# Substitutions in a minibinder against Rickettsiales GrpE

Target, protein GrpE from Rickettsiales: MEEILDIQNIEVKSDENKIIEPKKGEPADEINPIEIVKNLQEQVNELQDKLLRQLAEVENIRTRSAKMVDEARDYSISGFAKDMVPVMDNLSRALEHIPENLDVSALNVIEGVKMTQNELISVFKKHALEPINPQVGEKFDYHSHHAISQIVTDQQEPGTIVQTMQVGYKIKDRLIRAATVAVAKKE

Starting binder: DDDDDDDDDDDDDNIEVVEEFKAKMAAILEIIIFLLEELMRSGVLDDEPYELLEKTKNRARALI

Predicted structure:
């Protein structure tokens, strides 16, 4: 019966399937090494693919984390800055209502106040806290502006700003307060 | 490996930014309050500018 397997040599042609069959490969150490190498290579490929996916995920997490840290740093002052905004408004408004006929002593104090206001603005700018003060004729931007009135006019395109009623403020891309504006409306 | 140290440094930087901002603002607000009080004592202001300056002073003091 075992010599029947020798007869399989007569089937010499492309009997890869029969070699694979060698009776479940019990004494086939050579076949076992080949199958082991193939299995290990597949495992290596799978592990390499998993490694690449994990590296990509780590990079995505690192990028998101770095962005979150940068944003937290940039906006760390937003609570206090929001409380400062009314002070800036009132200071500017008060300076606009100062009588023109003041003596030199009072004018010197007012000039000191204006210089100190400029220092406030400088500190705001150092921390990326910037005013939103759109110019006349600028397009209305619902993201940064709040329209409280519409003015009928033919001197500007509809939807452009006629007047800024209250200056807004932002820190980079984060809105602290929208600018309050009047926009042009078509007759 | 050393991510913890980096994170700690970032948190310290945020605290320093806030404290630096508050300290500078407080110093400037004290100067503004002093100047506004001197202007209000001068007696040269009409009621409207006086009330605006008083409101400004009170808001500034509340932030300190």

All structures and binding changes described here are computational predictions, not experimental observations.

## Ile32Lys/Leu45Tyr/Arg59Phe/Ala60Leu

The binder with Ile32Lys/Leu45Tyr/Arg59Phe/Ala60Leu is predicted to fall far short of the starting design, which remains the incumbent. Ile32, in the binder's first helix, originally rests against target Thr116 and Leu120, while Arg59, in the second, meets target Pro86. The variant cannot be placed reliably on GrpE. Burying a lysine charge is a plausible cause, although the other substitutions may contribute.

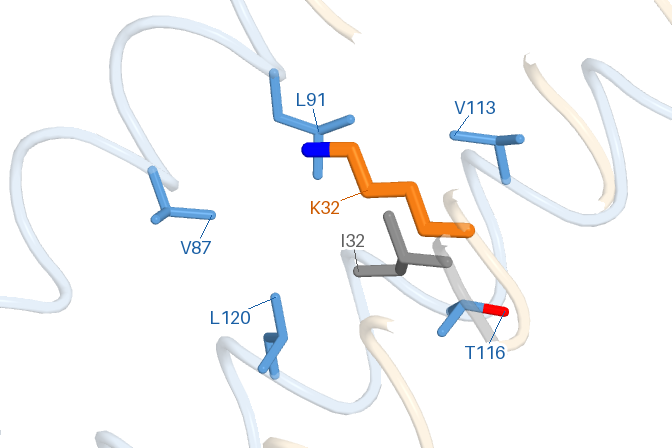
Ile32Lys laid onto the incumbent's pose, with the old side chain gray, the new one orange and target residues, including Leu91, Thr116 and Leu120, blue. In every panel, a dashed line is a polar contact in that particular model; only those that persist from model to model count as bonds in the text.

## Phe21Tyr/Met25Ser/Glu48Arg/Leu52Tyr

In the Phe21Tyr/Met25Ser/Glu48Arg/Leu52Tyr variant, modelled binding is much weaker than in the incumbent. Binder Phe21 and Met25 share a hydrophobic patch around target Phe80, Val123 and Phe124. Tyr21 loses Phe124, and Ser25 retains only Phe80. Bringing hydroxyl groups into this nonpolar patch may be costly.

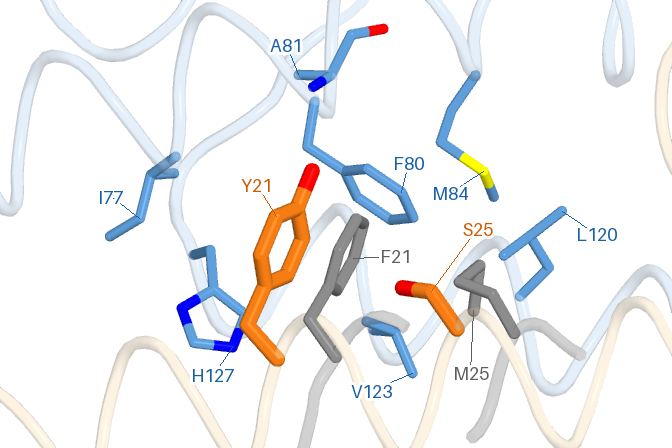
Phe21Tyr/Met25Ser with target Ile77, Phe80, Met84, Val123 and His127.

## Asp10Tyr/Asn14Phe/Leu39Ala/Leu52Asn

Asp10Tyr/Asn14Phe/Leu39Ala/Leu52Asn is predicted to be highly detrimental to binding. In the incumbent, Leu39 covers target Val109 and Ile110, and Leu52 lies against target Arg93 and Ala94. No dependable complex emerges, so the loss of these leucines cannot be separated from the added aromatic bulk near target Val69 and Arg73.

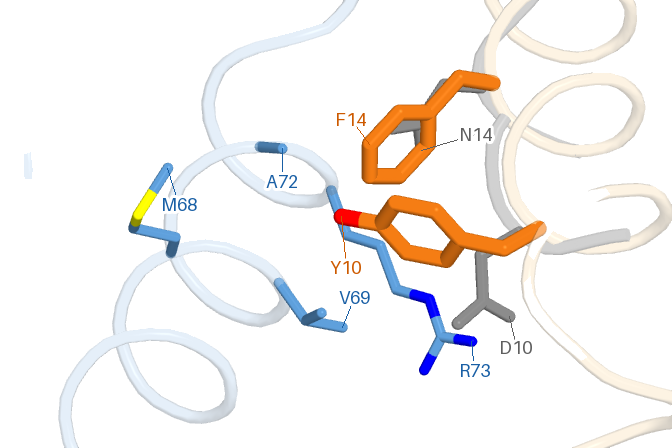
Asp10Tyr/Asn14Phe with target Met68, Val69, Ala72 and Arg73.

## Phe21Leu/Lys22Glu/Asp46Ala/Leu52Ala

For Phe21Leu/Lys22Glu/Asp46Ala/Leu52Ala, the prediction is sharply reduced binding. Binder Phe21 and Lys22 both contact target Phe80 beforehand, but the variant's position is uncertain. Leucine may fill the space of the Phe21 ring poorly, and binder Ala52 offers less surface for packing.

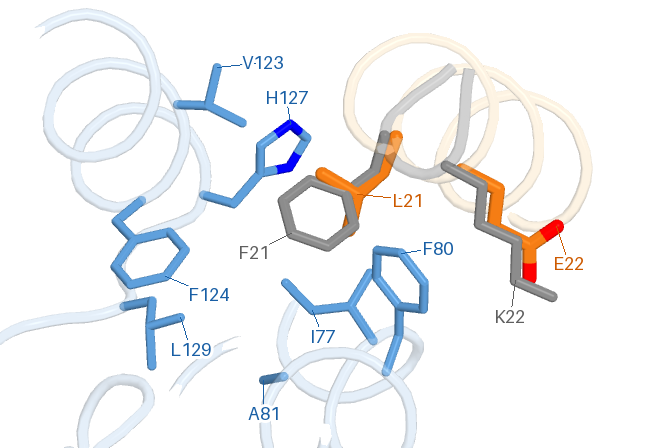
Phe21Leu/Lys22Glu with target Ile77, Phe80, Phe124 and His127.

## Phe21Arg/Lys24Val/Leu52Ala/Lys55Glu

Relative to the incumbent, Phe21Arg/Lys24Val/Leu52Ala/Lys55Glu gives a much poorer predicted binder. Replacing binder Lys24 removes a positive charge near target Lys126, but Arg21 introduces one where a ring sat among hydrophobic residues. That penalty may outweigh any relief, although there is no trustworthy pose to check.

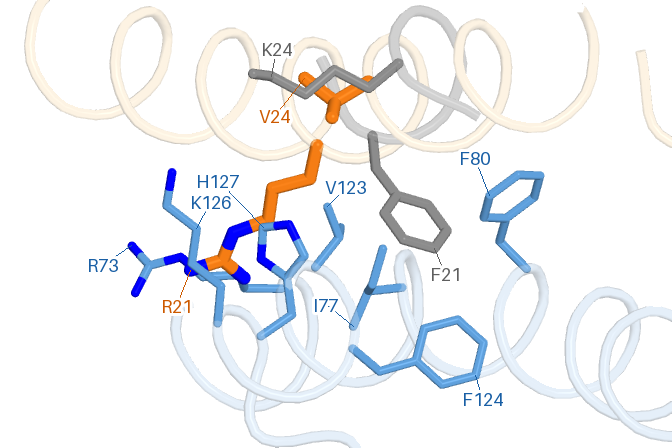
Phe21Arg/Lys24Val with target Phe80, Val123, Phe124 and Lys126.

## Leu53Ile

The binder with Leu53Ile is predicted to outbind the incumbent, and replaces it. Leu53, in the second helix, sits against target Ala94, whereas Ile53 only grazes target Ala94 and Ile98. Binder Glu48 also loses its packing with target His97. These lighter contacts do not explain the gain.

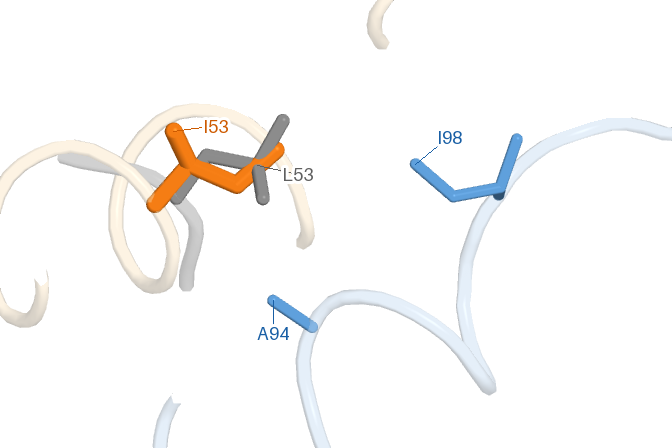
Leu53Ile with target Ala94 and Ile98.

## Leu35Ala/Leu45Phe/Glu48Val/Ile53Leu

In the Leu35Ala/Leu45Phe/Glu48Val/Ile53Leu variant, computed binding is far weaker than in the incumbent. Binder Leu35 spans target Val109, Gly112 and Val113, a surface alanine scarcely reaches, and binder Leu36 also loses Val113. Phe45, in the binder's loop, gains packing with target Pro99. The thinner helix contact and the reversal of Leu53Ile probably both count against the variant.

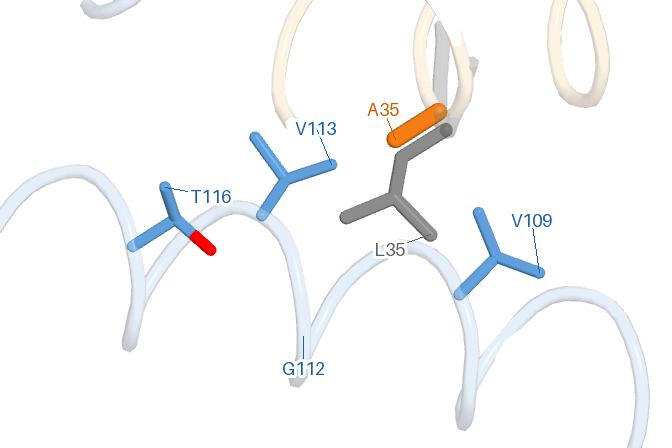
Leu35Ala with target Val109, Gly112, Val113 and Thr116.

## Phe21Thr/Ile28Arg/Ile31Glu/Leu63Tyr

Applied to the incumbent, Phe21Thr/Ile28Arg/Ile31Glu/Leu63Tyr is expected to harm binding severely. Thr21 hydrogen-bonds to target His127 but gives up target Phe80 and Val123. Arg28 forms a salt bridge with target Glu119, while Glu31 brings a like charge near that same residue. The new polar interactions apparently fail to offset the repulsion and lost hydrophobic packing.

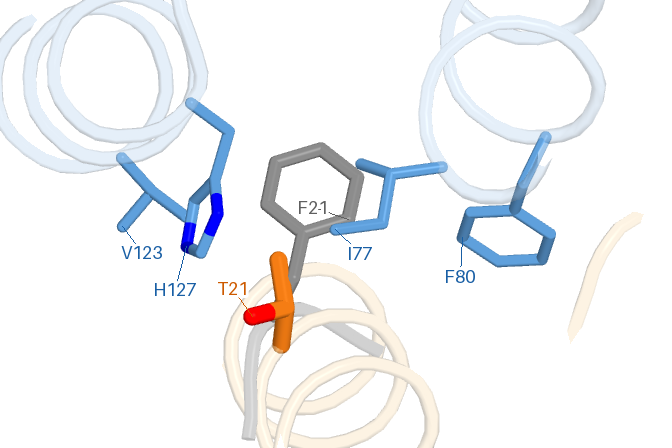
Phe21Thr with target Ile77, Phe80, Val123 and His127.

## Asn14Ile/Met25Ala/Leu52Tyr/Leu63Ile

For Asn14Ile/Met25Ala/Leu52Tyr/Leu63Ile, the prediction is enhanced binding, and all four substitutions are carried forward. On the target, Ile14 adds Ala72 to its Arg73 contact, Tyr52 extends to His97, and Ile63 adds Phe80 and Val87. Ala25, like the earlier serine, keeps only target Phe80, so methionine's reach appears dispensable here. Broader packing elsewhere may compensate, but no single substitution can be credited.

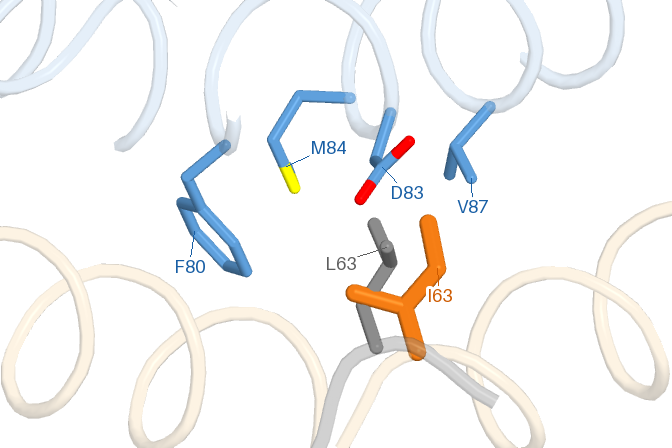
Leu63Ile with target Phe80, Asp83, Met84 and Val87.

## Asp13Glu/Phe21Tyr/Leu39Met/Glu48Asn

Against the new incumbent, Asp13Glu/Phe21Tyr/Leu39Met/Glu48Asn makes a far poorer binder in the model. Beforehand, Asp13 forms a salt bridge with target Arg73, and Leu39 contacts target Ala106 and Ile110. The variant has no reliable placement. Phe21Tyr again accompanies a large loss, suggesting that its site accommodates a hydroxyl poorly.

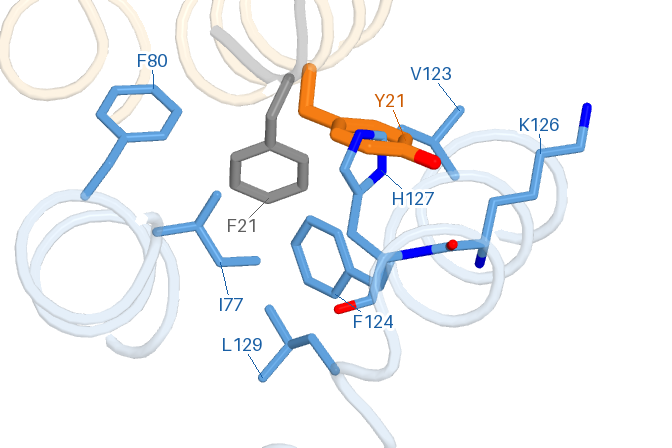
Phe21Tyr laid onto the incumbent's pose, with target Ile77, Phe80, Phe124 and His127.

## Glu20Asp/Phe21Tyr/Tyr52Arg/Ala60Val

The binder with Glu20Asp/Phe21Tyr/Tyr52Arg/Ala60Val is predicted to underperform the incumbent by a wide margin. Binder Glu20 and Ala60 make only marginal contact, whereas Tyr52 covers target Arg93, Ala94 and His97. The new geometry is unresolved, but Arg52 could repel Arg93, compounding any cost of binder Tyr21.

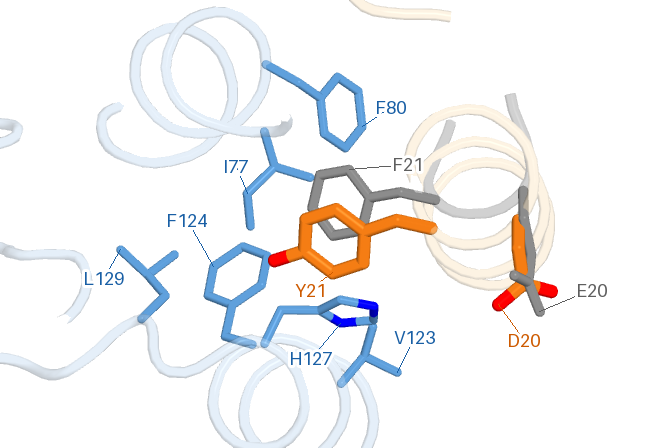
Glu20Asp/Phe21Tyr with target Phe80, Val123, Phe124 and His127.

## Asp10Gln/Ile28Val/Leu36Phe/Leu45Tyr

In the Asp10Gln/Ile28Val/Leu36Phe/Leu45Tyr variant, predicted binding is much weaker than in the incumbent. Neutral Gln10 forfeits a salt bridge with target Arg73, and the shorter Val28 loses target Thr116. Phe36 gains target Leu91, and Tyr45 hydrogen-bonds to the backbone of target Ala94. With both gains and losses, the contacts do not clearly account for so large a decline.

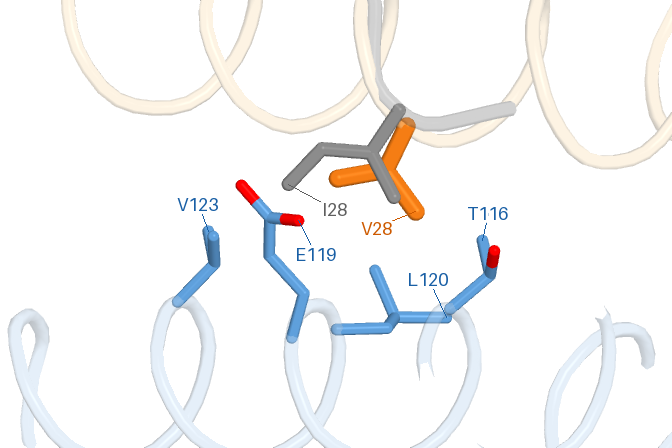
Ile28Val with target Thr116, Glu119, Leu120 and Val123.

## Leu35Gln

Leu35Gln is predicted to be roughly neutral for binding and is not retained. Glutamine keeps leucine's contact with target Val113 and exchanges packing against target Val109 and Gly112 for hydrogen bonds to the Gly112 backbone and target Thr116. Binder Glu38 picks up Val109. A polar group seems tolerable here when it finds partners.

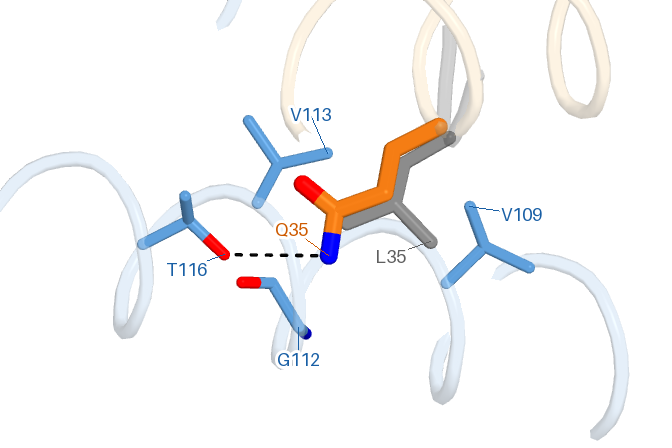
Leu35Gln with target Val109, Gly112, Val113 and Thr116.

## Pro49Ala

For Pro49Ala, the prediction is essentially unchanged binding, and the incumbent stands. Pro49, in the second helix, leans on target Pro99, whereas alanine only brushes target His97. The proline contact therefore appears to contribute little.

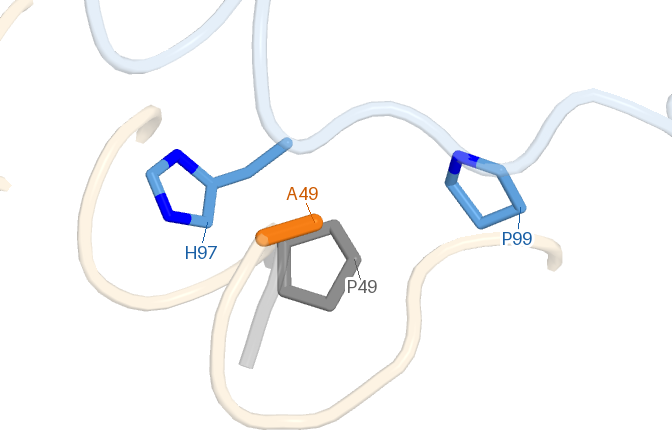
Pro49Ala with target His97 and Pro99.

## Ile28Leu/Ile32Leu/Val44Lys/Ile63Leu

Relative to the incumbent, Ile28Leu/Ile32Leu/Val44Lys/Ile63Leu yields a better predicted binder and is adopted. In the binder's loop, Lys44 trades valine's contact with target Leu102 for a salt bridge with target Asp103. Leu28 keeps target Thr116, Glu119 and Leu120, Leu32 keeps target Leu91 but loses Thr116, and Leu63 loses target Phe80 and Val87. Binder Glu48 regains a hydrogen bond to target His97. The added polar interactions and leucine's greater helix propensity may help, but neither effect is isolated.

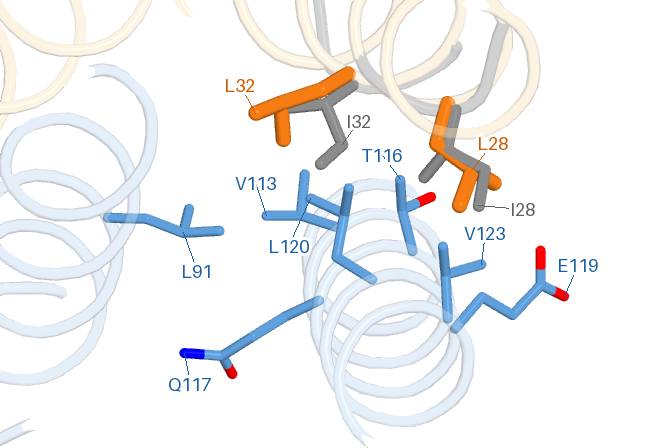
Ile28Leu/Ile32Leu with target Leu91, Thr116, Glu119 and Leu120.

## Asn14Ile/Met25Ala/Ile28Leu/Ile32Leu/Val44Lys/Leu52Tyr/Leu53Ile

The best design overall carries these substitutions. It has a confidently modelled interface and is predicted to bind far better than the starting binder.

Final binder: DDDDDDDDDDDDDIIEVVEEFKAKAAALLEILIFLLEELMRSGKLDDEPYEYIEKTKNRARALI

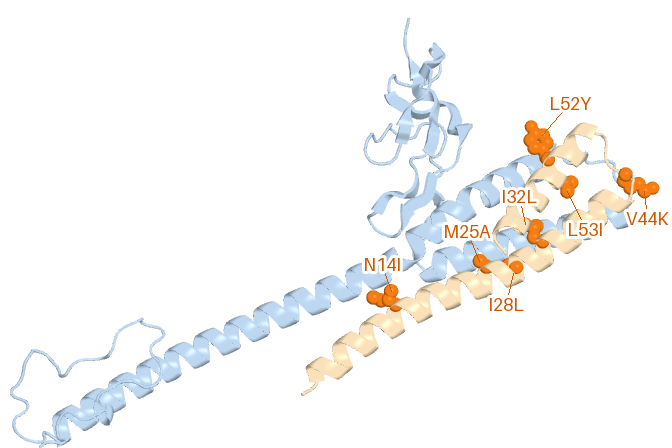
The final complex, with GrpE pale blue, the binder pale orange and side chains that differ from the start as orange spheres.

## What the predictions favor against GrpE

The predictions favor a largely hydrophobic face spread over two binder helices. On the first, Phe21 appears to be an anchor among target Ile77, Phe80, Val123, Phe124 and His127. Every variant replacing it fares far worse, although each carries other substitutions too. Leucines at binder positions 28, 32, 35, 36 and 39 suit target Leu91 and the surface from Val109 to Leu120. Alanine can suffice at binder position 25, and hydrogen-bonding glutamine is tolerated at 35.

On the second helix, Ile53 provides the only improvement traced to a single substitution, while Pro49 can give way to alanine. As parts of combined changes, the predictions also favor binder Tyr52 across target Arg93, Ala94 and His97, and first-helix Ile14 beside target Ala72. Charges fit where they have partners, as with binder Asp13 at target Arg73 and binder Lys44 at target Asp103, though a salt bridge alone does not ensure a gain.

On the less direct evidence of combined variants, the changes to avoid are polar or smaller side chains at binder position 21, charges at 28, 31 or 32, alanine at 35 or 39, and small or positively charged residues at 52.